A nanobody against ThiS, mutation by mutation

The starting design is a 124-residue nanobody that sits against the strands of ThiS, a sulfur carrier protein from Akkermansia, mostly through CDR2 and CDR3. All structures and binding outcomes here are model predictions, and experiments could show something different.

Target sequence: MAAQNDIMLNGTPYELAEPCSVSRLLELLNMNGNPVVVEHNGAALLPQDFSQATVSPGDRVEIVSIVAGG

Starting nanobody: QVQLVESGGGLVQPGGSLRLSCAASGFTFSTYLTGWFRQDPGKEREFVAALSPSGRLPAYADSVKGRFTISRDNAKNTLYLQMNNPKPEDTAVYYCARTKPGSPSFGRGNIAYWGQGTQVTVSS

Folding the sequences together gives this model.
Amino acid sequence: MAAQNDIMLNGTPYELAEPCSVSRLLELLNMNGNPVVVEHNGAALLPQDFSQATVSPGDRVEIVSIVAGG
Amino acid sequence: QVQLVESGGGLVQPGGSLRLSCAASGFTFSTYLTGWFRQDPGKEREFVAALSPSGRLPAYADSVKGRFTISRDNAKNTLYLQMNNPKPEDTAVYYCARTKPGSPSFGRGNIAYWGQGTQVTVSS
């Protein structure tokens, strides 16, 4: 049953327990406090859109996070 | 096996331009977050730019924004860094880098593979 909610996250399968917002996905990745840029199914998202954008099975998500100094 | 081979480094005058290339092999280039770091002797490598697997989401260090452009050609397995208006402080060894599988972070601790580097020297 685990594979039915897979998304492609930066080109690698990532299993979700259920569809969720981009905001929630970032929390699951422990990245909710980081500066990030996100593309969801080919569309760049502004941070204000993260809570309304829903990630569902089969979606493609790209995330880029950088850390100062490294 | 994974290889990243940088080229295009050299001597450039301030205000000129230089394009670096990174040829990738041994992995499916189009599915990885990749980018560039640079290093002065005796210092830690510092982030320069990163680019999402699709090539549509760039991120830049503040010190290079508006001057450097990162791009990729997934059909040629090649990552690029266009360096416009370089300054003496851009002098460094530039490294192509690839993340660990599935990592969305381009922090130094998330890099699984490095190239051997290419020297860029910005003269007076």

Numbering runs sequentially along each chain, without an antibody scheme. In CDR2, Ser52 and Ser54 hydrogen-bond to target Glu62, Arg56 forms a salt bridge with target Glu39, and Leu57 lies across the strands. Binder Leu33 rests on target Val64, while Phe47 and Ala59 meet target Ile66. In CDR3, Pro104 touches target Met31 and Ile63, and both it and Phe106 make backbone hydrogen bonds with the backbone of target Ser65.

Design 1 makes A50M and L57M, and the modelled interaction gets weaker. Binder Ala50 only grazes target Val64, while Leu57 covers target Val37, Val38, Glu39, Glu62 and Val64. Methionine may crowd the first site or fit the second less well, but the mutant has no reliable pose in which to check.

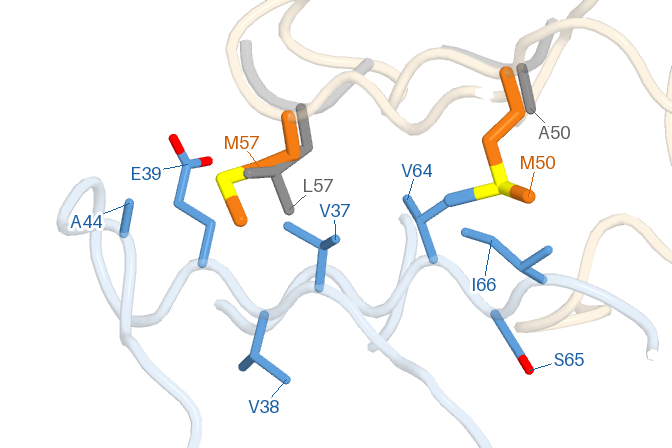
L57M and A50M near target Val37, Glu39 and Val64, with old side chains gray, new ones orange and target residues blue. Only one of the repeated predictions is pictured each time, with dashes for its possible hydrogen bonds; only those that persist from model to model count as bonds in the text.

Design 2, with S52G and A59K, is predicted to bind more weakly than the start. Glycine lacks the hydroxyl that Ser52 offers target Glu62, and lysine brings a charge to where Ala59 meets the nonpolar target Ile66. Either could hurt, though the new contacts cannot be established.

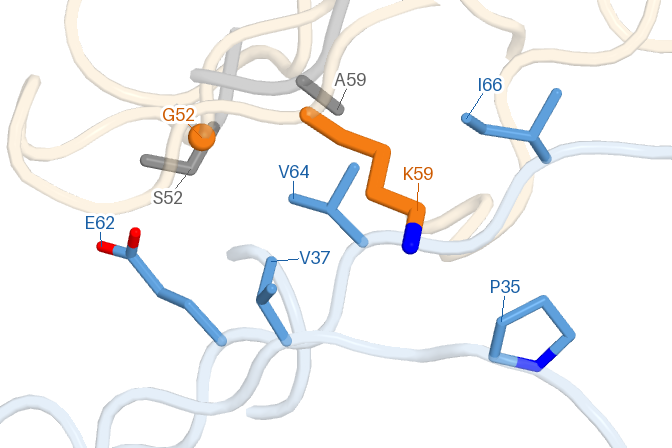
A59K and S52G beside target Val37, Glu62 and Ile66.

Design 3 pairs S52L with R56Q and weakens the modelled interaction. Its placement is uncertain, but leucine cannot replace the serine's hydrogen bond to target Glu62, and neutral glutamine cannot form a salt bridge with target Glu39. Leaving these acids with poorer partners is a plausible cost.

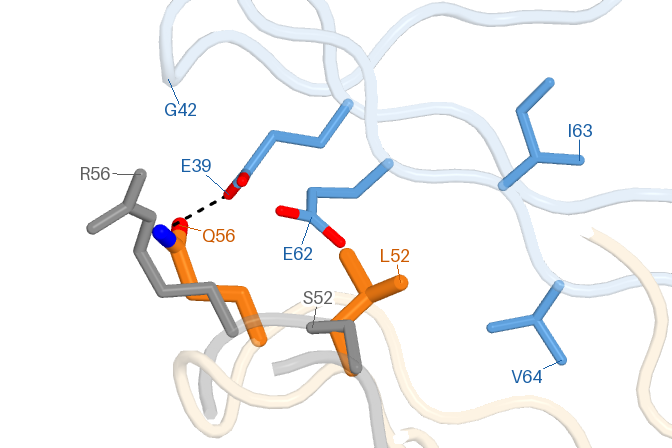
S52L and R56Q beside target Glu39 and Glu62.

With F106L and R108V, design 4 is predicted to bind more weakly. Binder Arg108 originally leans on target Gly70, which a short valine might not reach. Phe106 bonds to target Ser65 through its backbone, as leucine also could, so without a dependable pose the contacts explain little.

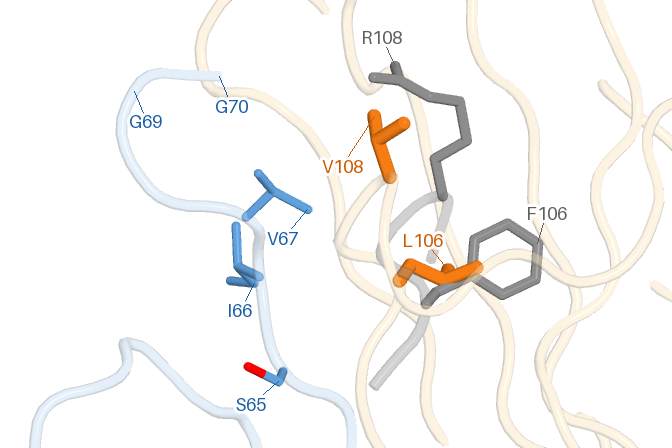
F106L and R108V near target Ser65, Val67 and Gly70.

Design 5 combines R56T, L57N, P104S and G107Y, and the modelled interaction gets weaker. The charge facing target Glu39 disappears, and polar side chains replace those resting on target Val37, Val64, Met31 and Ile63. Tyrosine also adds bulk where glycine skims target Ser65 and Gly70. No clear arrangement emerges, and the effects cannot be separated.

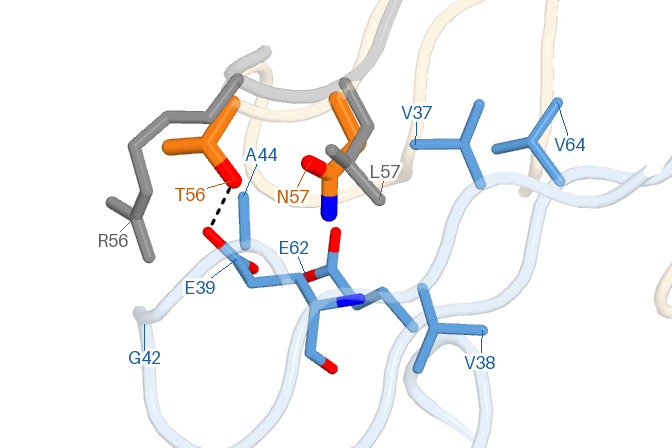
L57N and R56T near target Val37, Glu39 and Val64.

Design 6 carries L33P, S52H, P53L and P101N, and is predicted to bind more weakly. The first three alter residues that contact target Val64, Glu62 and Asn10, respectively, while Pro101 has no consistent partner. Proline at binder position 33 might distort the backbone, but the complex is too uncertain to tell.

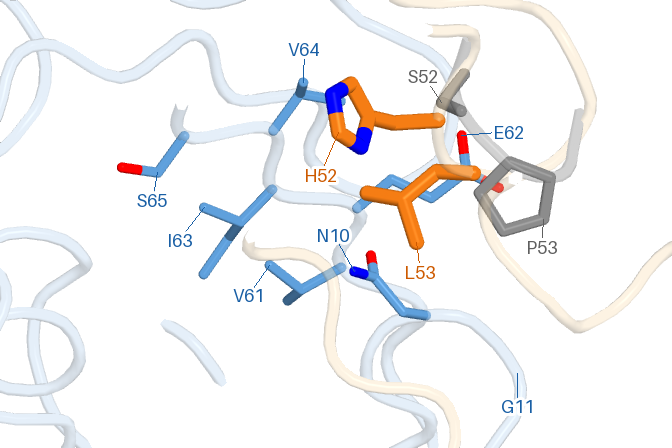
S52H and P53L laid onto the earlier design's pose, near target Asn10 and Glu62.

S52F and L57N give design 7 a weaker modelled interaction. A nonpolar ring replaces the hydroxyl facing target Glu62, and a polar amide replaces the leucine covering target Val37 and Val64. Both look chemically mismatched, an inference from the starting structure because the mutant cannot be placed reliably.

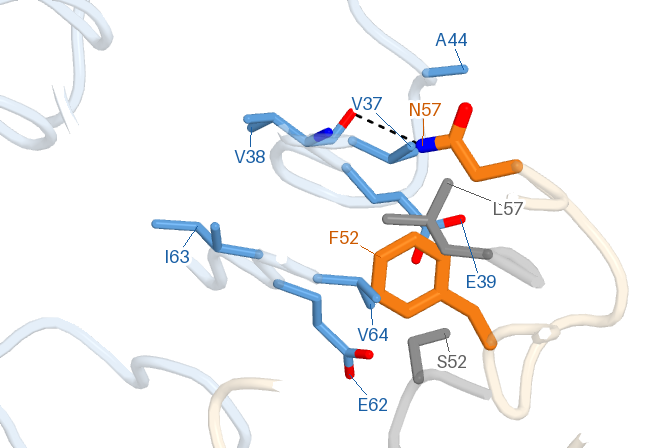
L57N and S52F beside target Val37, Glu62 and Val64.

Design 8 introduces P53K and G107N and is predicted to bind more weakly. Binder Pro53 rests against target Asn10, and Gly107 brushes target Ser65 and Gly70. Replacing proline and glycine changes which backbone shapes are comfortable, so the loops may shift, although their new positions are unresolved.

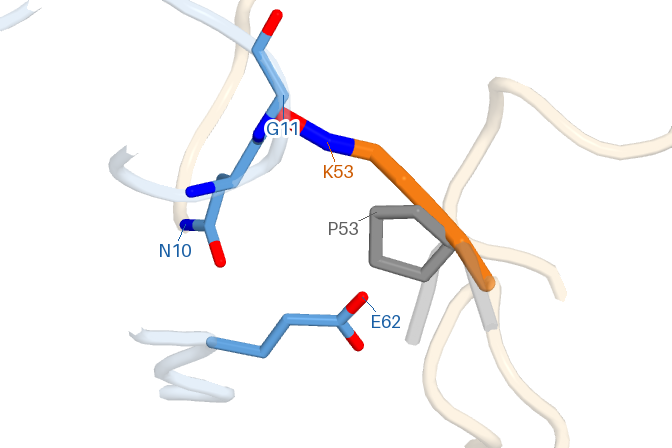
P53K beside target Asn10, Gly11 and Glu62.

Design 9 carries P53L, P101L, P104I and S105V, and is predicted to bind far more tightly than the start. Binder Ile104 keeps the proline's contacts with target Met31, Ile63 and Ser65 and extends to target Leu9, Asn10 and Leu29. Val105 settles against target Met31, where the serine only skimmed target Ser65 and Val67. Leu53 stays on target Asn10 and adds a backbone hydrogen bond to target Glu62, while Leu101 just reaches target Thr12.

Elsewhere, binder Ser54 gains a hydrogen bond to target Glu39, though some packing against target Glu62 and Val64 is lost. Fuller coverage of the hydrophobic patch around target Met31 is a likely contributor, but no single mutation can take the credit. All four carry forward in the best design so far.

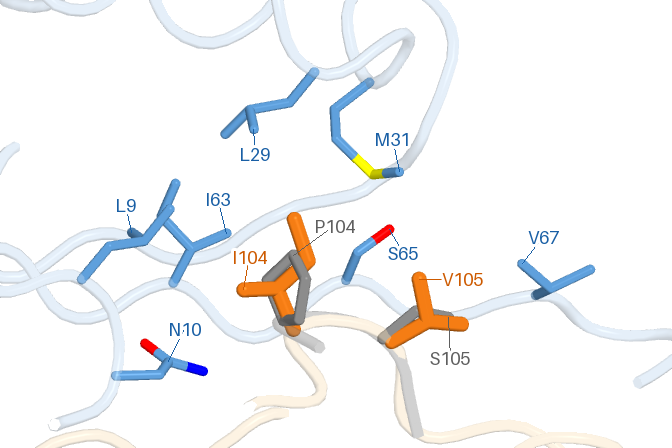
P104I and S105V near target Leu9, Leu29, Met31 and Ile63.

Design 10 adds L53E and I104R, and the modelled interaction gets much weaker than in design 9. There is no trustworthy pose, but the previous contacts suggest reasons. Glutamate would sit near the like charge of target Glu62, and arginine would bring a charge among target Leu9, Leu29, Met31 and Ile63.

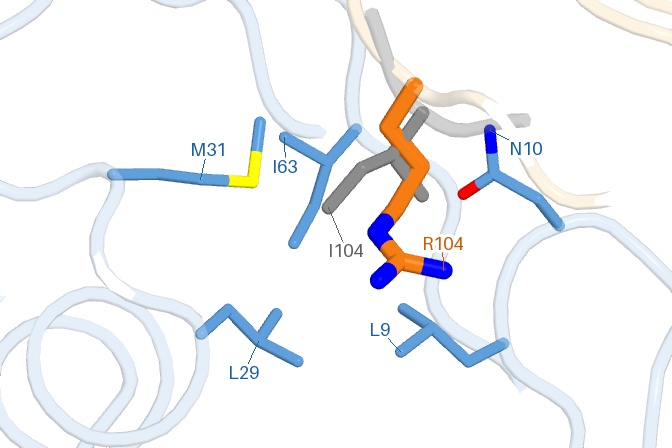
I104R near target Leu9, Leu29, Met31 and Ile63.

With R56S, G102K, S103Y and I104F, design 11 is predicted to bind far more weakly. Serine cannot keep the salt bridge to target Glu39, although it removes a like charge near target Arg60. Meanwhile, consecutive CDR3 residues grow larger beside target Asn10, Thr12 and the hydrophobic patch. Crowding is possible, but the mutant's placement remains unclear.

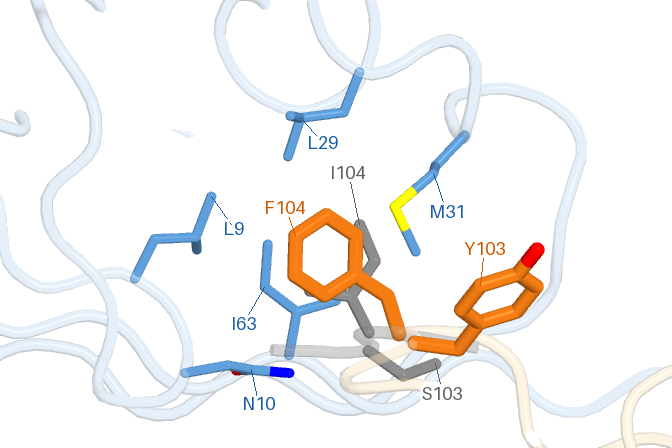
I104F and S103Y near target Asn10, Met31 and Ile63.

Design 12 makes L53I and I104H, greatly weakening the modelled interaction. Binder His104 hydrogen-bonds to target Asn10 but gives up target Leu29 and Ile63, and Ile53 touches target Glu62 without the leucine's backbone hydrogen bond. Also lost are the bonds from Ser54 to target Glu39 and Ser103 to target Asn10, and Arg108's contact with target Gly70. The new polar contact apparently does not repay these losses.

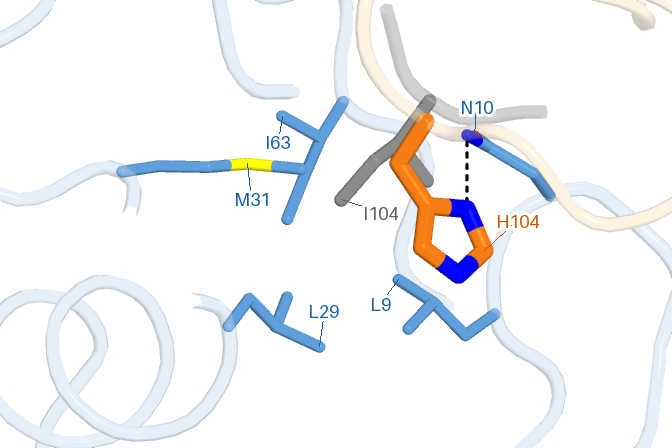
I104H beside target Leu9, Asn10 and Met31.

Design 13 applies F29L and L33V in CDR1, and the modelled interaction gets stronger than in design 9. Binder Leu33 has by now only glancing contact with target Asn10, Ile63 and Val64, whereas Val33 sits against Val64. The compact, branched side chain may suit that surface better. Binder position 29 has no consistent contact before or after, though an indirect effect is possible. Both mutations join the best design so far.

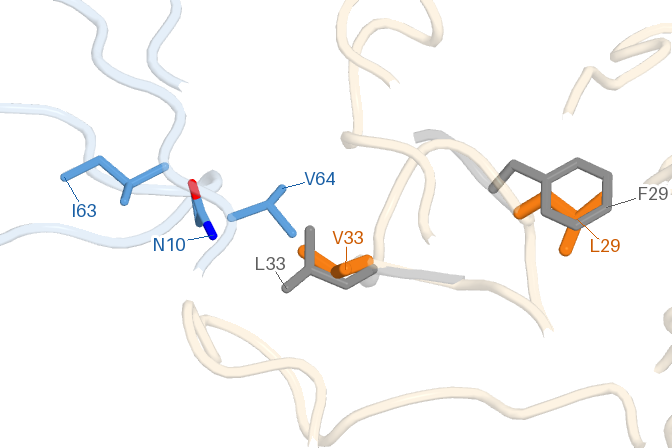
L33V and F29L with target Asn10, Ile63 and Val64.

Design 14, with L53I and S103I, is predicted to bind far more weakly than design 13. Binder positions 53 and 103 keep their backbone hydrogen bonds to target Glu62 and Asn10, respectively, and Ile53 and Ser54 even add contact with that glutamate. Binder Ile104 loses its packing against target Asn10, but these changes do not explain so large a drop.

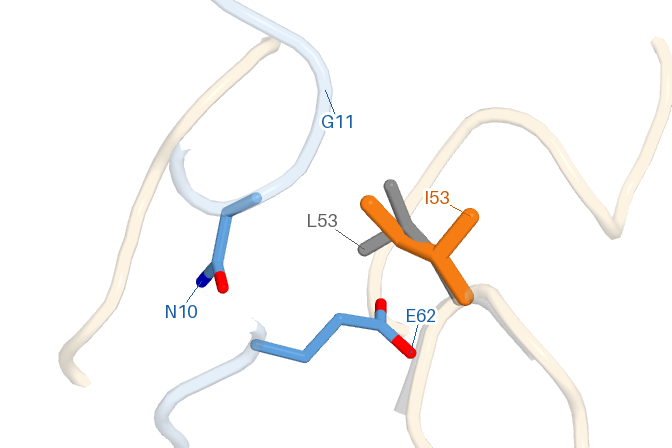
L53I beside target Asn10, Gly11 and Glu62.

Design 15, with P58D and A59L, is predicted to bind more tightly than design 13. Where binder Ala59 reaches target Val37 and Ile66, Leu59 also covers target Val64 and Ser65, plausibly burying more nonpolar surface. Asp58 only brushes target Val37, as the proline did, so its share is unclear. Binder Ser54 also gains a hydrogen bond to target Glu62, and Leu57 picks up target Ala44. This becomes the best design so far.

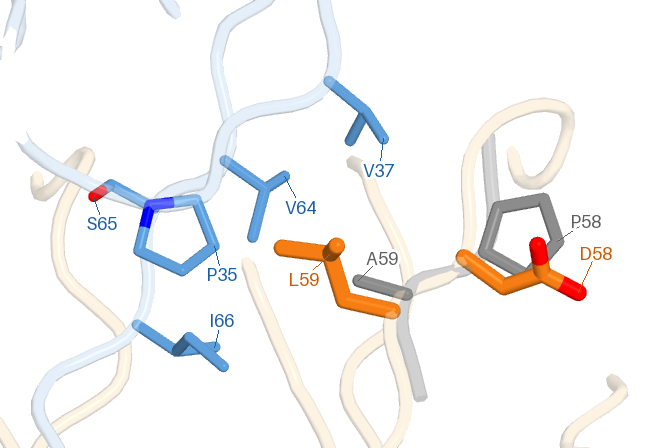
A59L and P58D near target Val37, Val64 and Ile66.

Design 16 restores starting residues through V33L, L59A, I104P and V105S, and the modelled interaction gets much weaker. Binder Leu33 still meets target Val64, but Ala59 hardly reaches the strand and Pro104 lets go of target Leu9 and Leu29. Ser105 trades packing against target Met31 for a hydrogen bond to the backbone of target Val67, while Ser54 loses a bond to target Glu62. Reduced hydrophobic coverage is the likely cost.

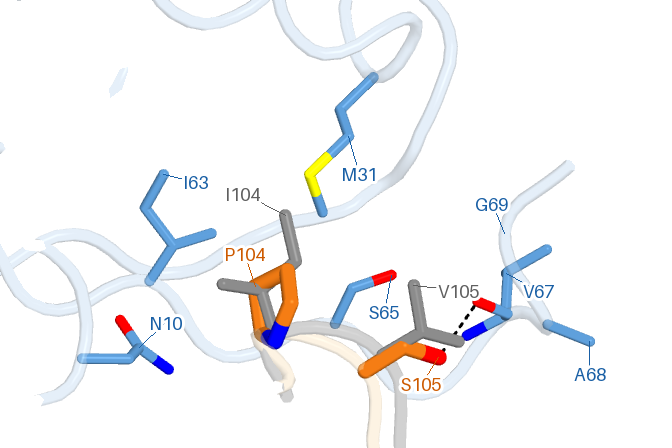
I104P and V105S near target Met31, Ile63 and Val67.

Design 17 makes just L59A and I104P and is predicted to bind far more weakly than design 15. Binder Ala59 keeps only target Ile66, and Pro104 again misses target Leu9 and Leu29. Val105 comes off target Met31, and Ser54 loses a bond to target Glu62. Backbone pairing with target Ser65 survives, which suggests that the larger side chains matter, though their separate contributions remain unknown.

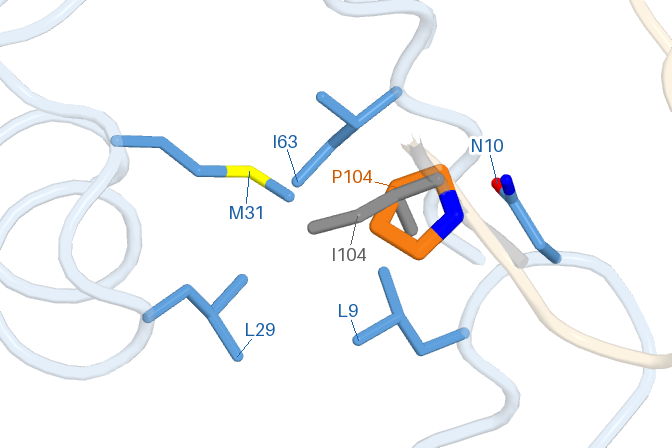
I104P near target Leu9, Leu29, Met31 and Ile63.

S54K and I104Y leave design 18 with a weaker modelled interaction than design 15. Binder Tyr104 retains the isoleucine's partners, so the patch can apparently accommodate a ring. Lys54 lies against target Glu62 and keeps the backbone bond, but loses the serine's side-chain hydrogen bonds to target Glu39 and Glu62. A well-placed hydroxyl may serve these acids better than a long, charged chain, although tyrosine could also contribute to the drop.

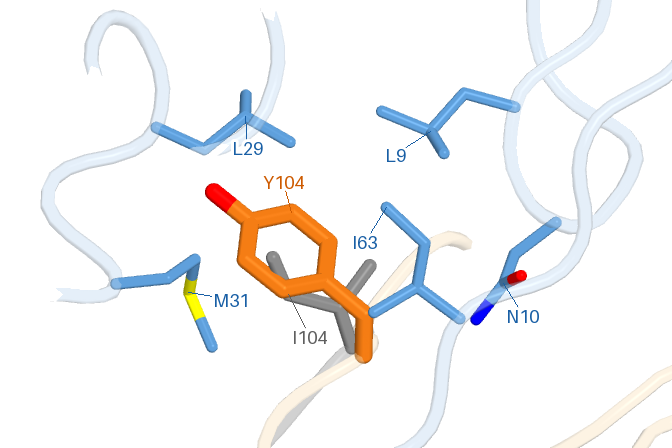
I104Y near target Leu9, Leu29, Met31 and Ile63.

The best overall is design 15, which carries F29L, L33V, P53L, P58D, A59L, P101L, P104I and S105V. Its interface is modelled with confidence, and it is predicted to bind far more tightly than the start.

Its sequence: QVQLVESGGGLVQPGGSLRLSCAASGFTLSTYVTGWFRQDPGKEREFVAALSLSGRLDLYADSVKGRFTISRDNAKNTLYLQMNNPKPEDTAVYYCARTKLGSIVFGRGNIAYWGQGTQVTVSS

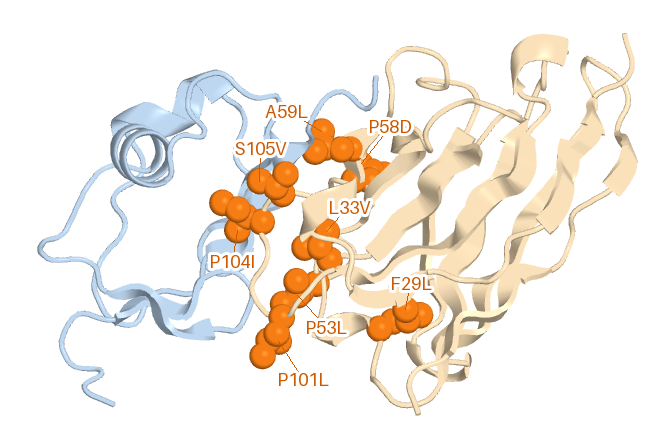
The whole final complex, with the target pale blue, the binder pale orange and side chains that differ from the start as orange spheres.

For this target, the predictions favor aliphatic side chains on two hydrophobic surfaces. Binder Ile104 covers target Leu9, Leu29, Met31 and Ile63, with Val105 alongside on the methionine. Binder Val33, Leu57 and Leu59, helped by the aromatic Phe47, share the surface formed by target Val37, Val64 and Ile66.

They also favor keeping the polar contacts around that packing: a small hydroxyl at binder position 54 for target Glu39 and Glu62, and a positive charge at 56 for target Glu39. Backbone hydrogen bonds link binder Leu53 to target Glu62, Ser103 to target Asn10, and Ile104 and Phe106 to target Ser65, so the loop shapes are worth preserving.

Because every design changes several residues, the cautions are inferences. The predictions argue against shrinking binder positions 59 and 104 together, placing polar or charged side chains at 57 or 104, replacing Leu53 with isoleucine or glutamate, and stripping the target's glutamates of their partners at binder positions 52, 54 and 56.